Substitutions in a minibinder designed against serine acetyltransferase

The binder covered a mostly helical surface of serine acetyltransferase from Pseudomonadota, where leucine, isoleucine and tryptophan side chains lay among several arginines. The 94-residue binder faced this surface with its first two helices. Every structure and binding effect described here was computed, not measured.

Target sequence: MSFIALRRGVWRYNMPRILHITRTLLIGRASARISLLVTLMQEARRRRYSLLARWCASRLERYGNYISPHAKIGRRLKLPHPTSIVIGEGVIIGDDVTIYQNVTLGGRVLGDWKKGNYPEIAENTVIFAGAVIVGKVRIGRNCVVGANSVVTANIPDNATAVGAPARIIKIKAEAQKET

Starting binder: GLDDAVREFLDDLEDIADPVEGAFLVLYFVRDLALREAEDDDELREEIRENFREFLPEYARYVAALADEELRRRWERRARDDPGAAFLYRLFFE

Predicted structure:
Amino acid sequence: MSFIALRRGVWRYNMPRILHITRTLLIGRASARISLLVTLMQEARRRRYSLLARWCASRLERYGNYISPHAKIGRRLKLPHPTSIVIGEGVIIGDDVTIYQNVTLGGRVLGDWKKGNYPEIAENTVIFAGAVIVGKVRIGRNCVVGANSVVTANIPDNATAVGAPARIIKIKAEAQKET
Amino acid sequence: GLDDAVREFLDDLEDIADPVEGAFLVLYFVRDLALREAEDDDELREEIRENFREFLPEYARYVAALADEELRRRWERRARDDPGAAFLYRLFFE
């Protein structure tokens, strides 16, 4: 499962993706560019291509988003209003997470990056505008973090947490789909 | 050649955020990734390099065709002070 197809005529097989990326960077809408930049940054980080990863981070900064190239961000990150988002160096984000504007995911105290004290956000969680999630905390899968909440403690799977400091106001008992 | 000029231009980046620079960084990323995955297969590696050199001028024209007037003017101003940018500017518009 490679980012590119490695075979004879490598450019012919990768051409549509390369041209789409180029068009998005040059004439795409801001929201499309920002989503692409996060994807490119993560692909470059995974492949240890630091120049492109740093370029993406710098470009995201011009849109007002401070997203570390060292953050580990899963697939299909959704940024409905991508402005004033901060995602720190050691943050881990699962697949299908949604992050609204003015959200901060980072360390709680100076030096947390050395200690691995950064948030982990599990898949399919929604983080509403203005939420602050800091320190060594895990937000479970399928969670909702309410607008302007301050989260400094773990949130279990399927929970809704709101407030500053955040409190769990609901834990949804998910019916498991049978196969 | 052109490949060397583009690489020198990209190595001298000091003000990041130019989408043309990003476009070429993406192209080089794809080439370098293909080269890594070819490992010790010298025939495949040379094919990748050759095809890249043939593709690069066409890609440069594609990038130039997408640039709006504001972007072209910014690029033109950089070209006056940066030999690598000047080379690429001539390729695009001359």

Each round modified the baseline, meaning the best design up to that point. Round 1 made the substitution V26->S in the first helix, where valine rested against target I21. The predicted effect was negative. No reliable pose emerged, but a small polar serine probably could not replace the valine's hydrophobic packing.

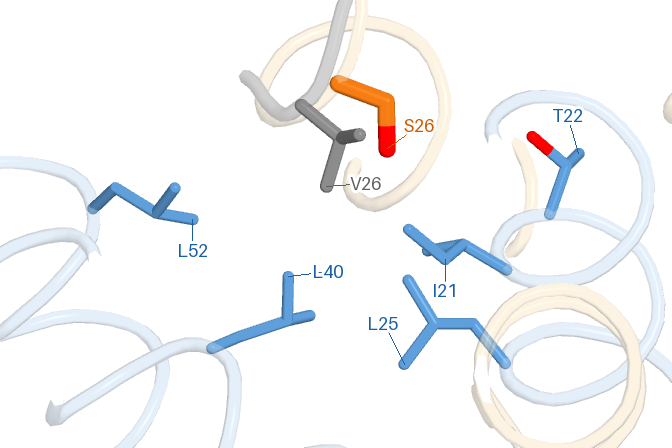
V26->S is overlaid on the earlier pose near target I21 and L25, with the old side chain gray, the new one orange and target residues blue. The close-ups each come from a single predicted structure, whose polar contacts are dashed; the description keeps to bonds found in a majority of the models.

Round 2 combined D18->R and A34->E in the first helix. D18 had grazed target W55 and R59, and A34 target I4 and V10. Predicted affinity increased greatly, and the pair became the baseline. R18 lay against target R59 despite their like charges, while E34 met target V10 and W11 and hydrogen-bonded to N14. Longer side chains plausibly filled out two loose contacts, although their contributions were not separated.

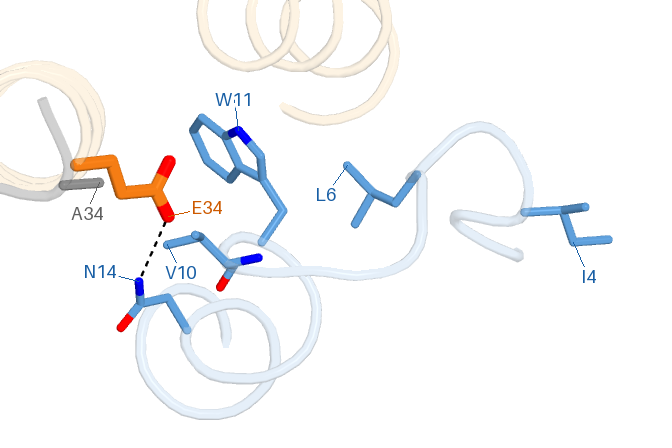
A34->E is shown with target V10, W11 and N14.

Round 3 introduced L2->E at the start of the first helix, where leucine had no persistent target contact. Predicted binding was essentially unchanged, and the baseline stayed. Glutamate made no lasting contact either, likely because the position lay outside the interface.

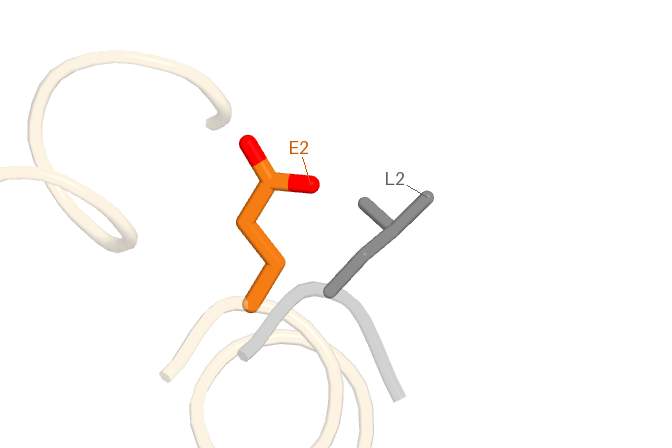
L2->E is shown with no target residue near enough to draw.

In round 4, R18->L replaced the arginine lying against target R59. The variant underperformed in silico and was dropped. Leucine touched target R59 and R62, but a branched, nonpolar side chain may have suited this charged patch poorly.

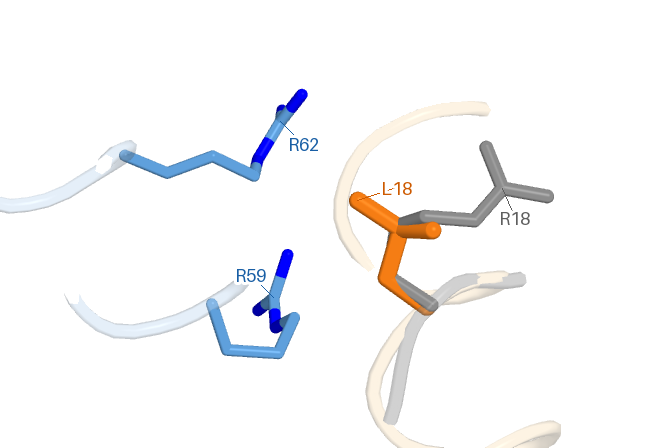
R18->L is shown beside target R59 and R62.

Round 5 tested E34->H, where glutamate contacted target V10, W11 and N14. The predicted effect was neutral, so E34 remained. Histidine kept the V10 contact and the N14 hydrogen bond but not the packing with W11, which suggested that this packing was dispensable.

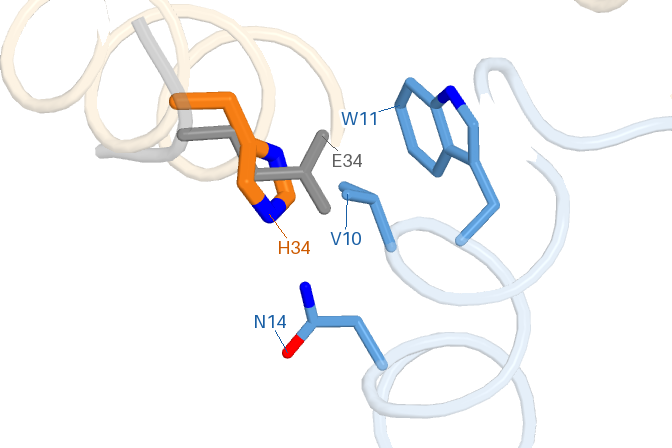
E34->H is shown with target V10, W11 and N14.

Round 6 replaced the same glutamate, the hydrogen-bond partner of target N14, through E34->Y. Predicted affinity held level, and the baseline stood. Tyrosine reached target I4, L6 and W11 and hydrogen-bonded to N14 and the V10 backbone. The site apparently had room for a large ring without rewarding it.

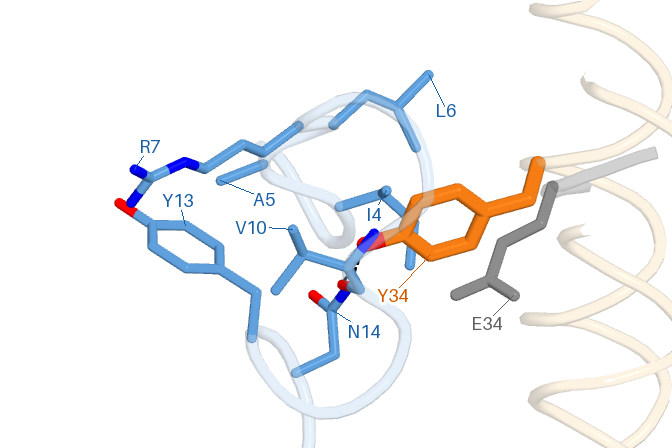
E34->Y is shown among target I4, L6, V10 and N14.

Round 7 made L66->E in the second helix, where leucine nestled against target T22, R23, L26 and I27. This design was predicted to bind worse and was set aside. Glutamate retained only L26, and binder Y62 lost its hydrogen bond to the target L19 backbone. A charge was probably unwelcome on this largely hydrophobic patch.

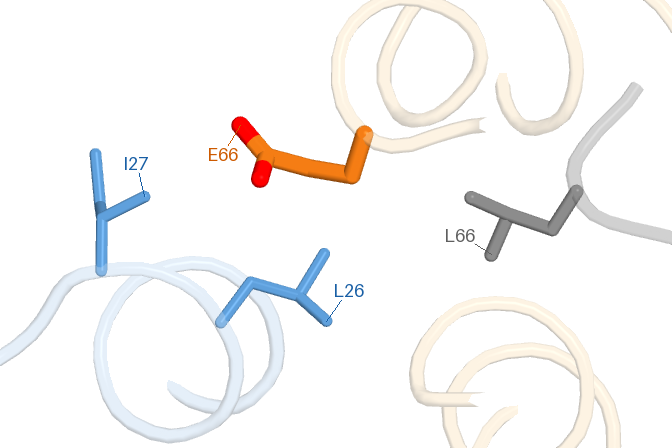
L66->E is shown near target L26 and I27, with the old binder overlaid on the new pose.

Round 8 paired F29->Y with E34->I. In the first helix, F29 had sat among target A44, R47, Y49 and L52, while E34 met target V10, W11 and N14. Predicted affinity decreased sharply, and neither substitution was kept. The complex could not be modelled with confidence. Because position 34 had accepted varied residues, a poorly accommodated hydroxyl at 29 was the likelier cause, though isoleucine was never tested alone.

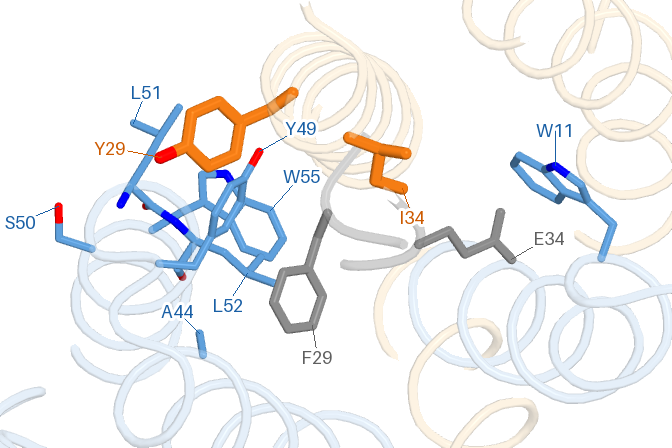
F29->Y and E34->I are overlaid on the earlier pose near target W11, A44, Y49 and L52.

Round 9 introduced P19->D in the first helix, where proline touched target L25 and L26. The variant outperformed the baseline in silico and replaced it. D19 kept the L26 contact and formed salt bridges with target R33 and R59. Nearby, binder D15 gained a salt bridge and a backbone hydrogen bond to target R59, and binder R18 a backbone hydrogen bond to target W55. Charge pairing may have helped, as may freeing the backbone from proline's rigid ring.

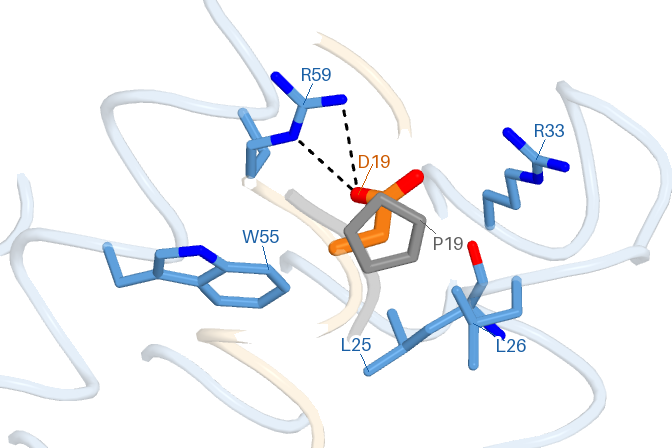
P19->D is shown with target L26, R33 and R59.

Round 10 combined V20->L and L66->Y. V20, in the first helix, had only brushed target L26, whereas L66 contacted target T22, R23, L26 and I27. The predicted effect was strongly negative, and both were discarded. The binder shifted on the target, leaving L20 without a stable contact and Y66 against only L26 and I27. The bulkier ring may have displaced the helix, but a role for L20 could not be excluded.

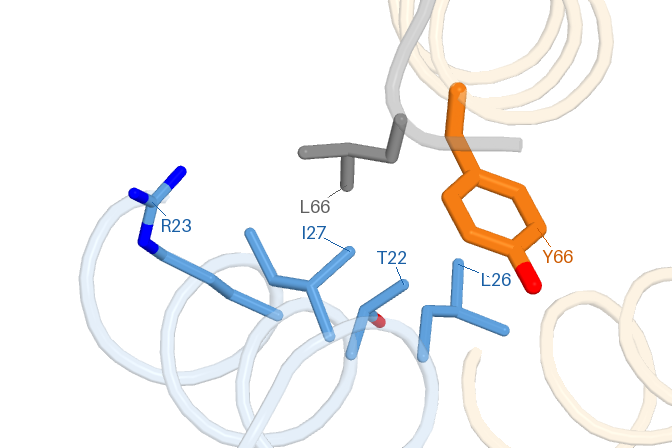
L66->Y is shown with target T22, R23, L26 and I27.

Round 11 made F52->W and R73->M in the second helix. F52 had leaned on target W11, and R73 had no regular partner. The variant performed on a par with the baseline in silico and was not adopted. W52 kept W11 and added target I18, while M73 reached target I27. These extra hydrophobic contacts brought no evident benefit.

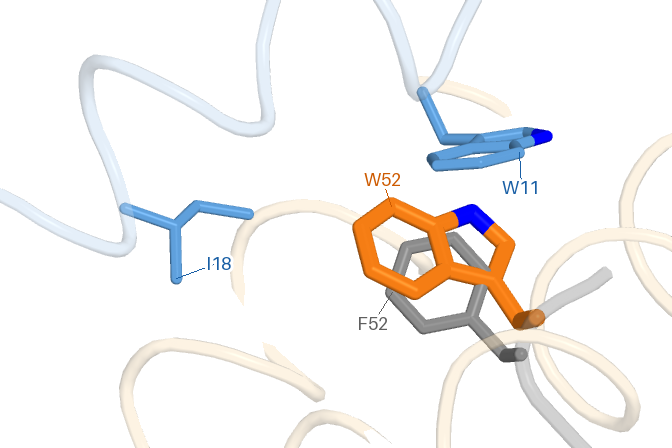
F52->W is shown beside target W11 and I18.

Round 12 joined R18->M with E47->D. R18 had hydrogen-bonded to target W55 and S58 and lain against R59, while E47, in the second helix, formed a salt bridge with target R8. Predicted affinity scarcely moved, leaving the baseline in place. M18 preserved the backbone bond to W55 and the R59 contact, and D47 preserved the salt bridge. Set beside the leucine result on an earlier baseline, this suggested that length and flexibility mattered more than charge at position 18.

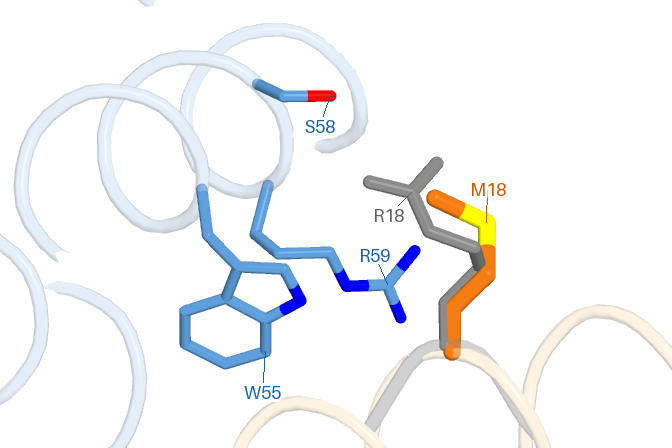
R18->M is shown with target W55, S58 and R59.

Round 13 tested E34->D with N51->E. E34 had contacted target V10, W11 and N14, and N51, in the second helix, also touched W11. The pair was predicted to bind about equally well and was not retained. D34 held V10 and the N14 hydrogen bond, and E51 met target G9 and W11, so the local fit probably changed little.

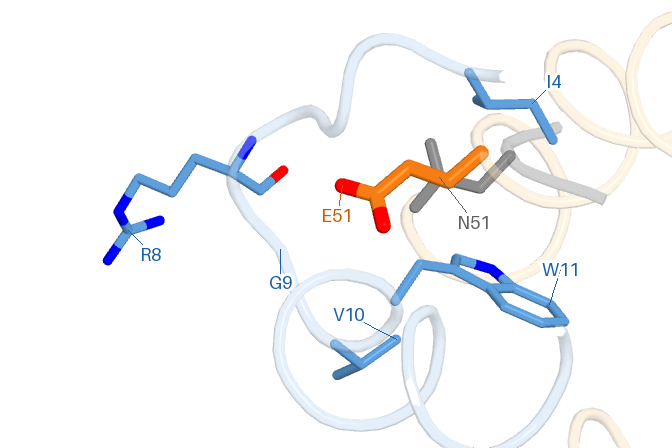
N51->E is shown near target R8, G9 and W11.

In round 14, R36->L removed a first-helix arginine that hydrogen-bonded to the backbone of target R47. The predicted effect was negligible, and R36 stayed. Leucine only skimmed R47, implying that the hydrogen bond contributed little or was offset elsewhere, perhaps by a new salt bridge from binder D19 to target R62.

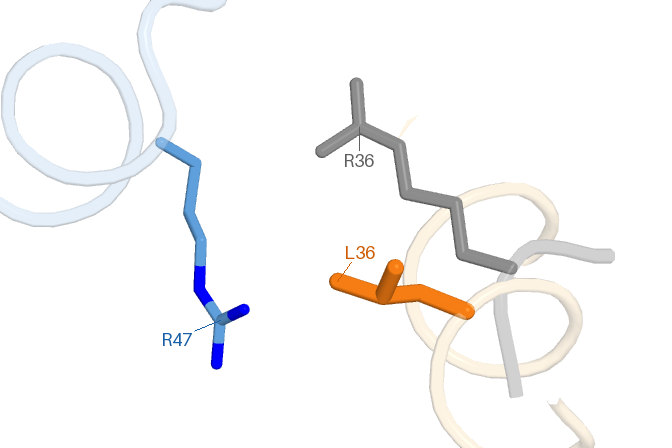
R36->L is shown next to target R47.

Round 15 combined D19->W and V30->I in the first helix. D19 had touched target L26 and paired with R33 and R59, while V30 met target N14 and I18. Predicted affinity remained similar, and the baseline was kept. W19 spread across target L25, R33, L37, W55, R59 and Y63, and I30 contacted target W11 and I18. Broad packing may have compensated for the lost salt bridges.

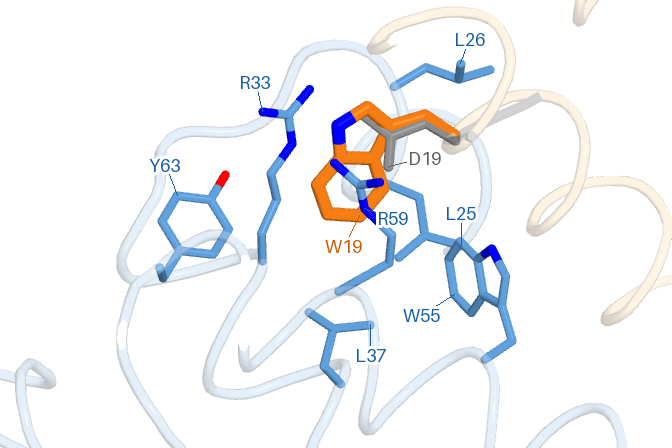
D19->W is shown among target L25, R33, W55, R59 and Y63.

Round 16 made D19->L and E34->A, replacing the acids that engaged target R33 and R59 at one site and V10, W11 and N14 at the other. The variant roughly matched the baseline in silico without displacing it. L19 rested on target L26 and W55, and A34 lightly touched target L6. Neither acid appeared essential, which hinted that the earlier gains owed much to replacing binder D18 and P19.

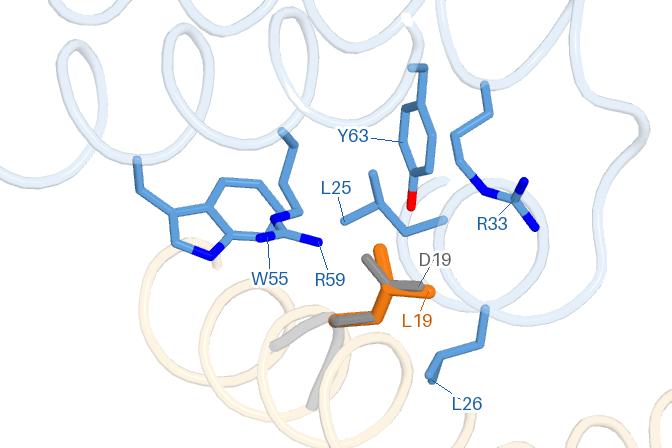
D19->L is shown with target L26, R33, W55 and R59.

Round 17 paired E21->R with D41->Y. E21, in the first helix, had lain against target W55, whereas the loop residue D41 had no consistent contact. The design was predicted to bind far worse and was rejected. With no dependable pose, the cause remained uncertain. Added positive charge near the target's arginines was one possibility, and a disturbed binder loop another.

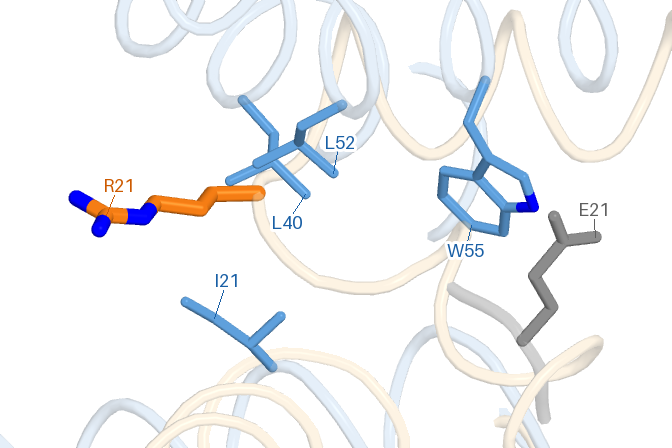
E21->R is overlaid on the earlier pose near target L52 and W55.

The best design overall came from round 9. It carried D18->R, P19->D and A34->E and was predicted to bind far better than the start, with a confidently modelled interface.

Final binder: GLDDAVREFLDDLEDIARDVEGAFLVLYFVRDLELREAEDDDELREEIRENFREFLPEYARYVAALADEELRRRWERRARDDPGAAFLYRLFFE

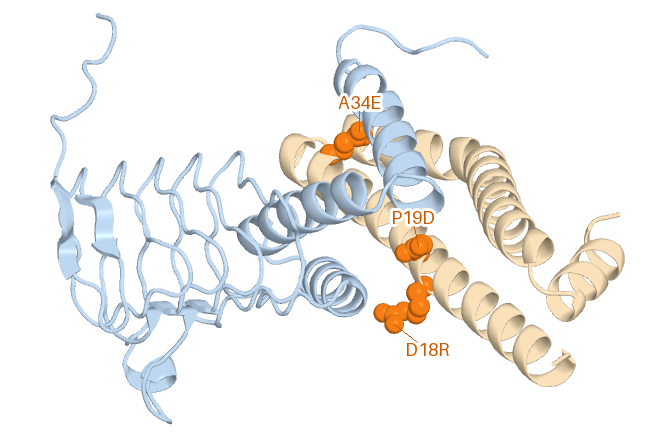
The whole final complex is shown with the target pale blue, the binder pale orange and side chains differing from the start as orange spheres.

The predictions favored a hydrophobic center, with binder V26 on target I21, F29 against target A44, Y49 and L52, and L66 on target L26 and I27. Binder F52, F55, Y59 and Y62 lined the target helix from W11 to T22, although their importance was largely untested. Near target R59, the models preferred a long, flexible arginine or methionine at binder position 18. Aspartate improved on proline at 19, where tryptophan and leucine served comparably in paired substitutions. Position 34 accepted diverse side chains, and added contacts alone did not ensure a gain. The predictions argued against serine at 26, glutamate at 66 and leucine at 18. They also cautioned against tyrosine at 29 or 66 and arginine at 21, each seen only alongside another substitution.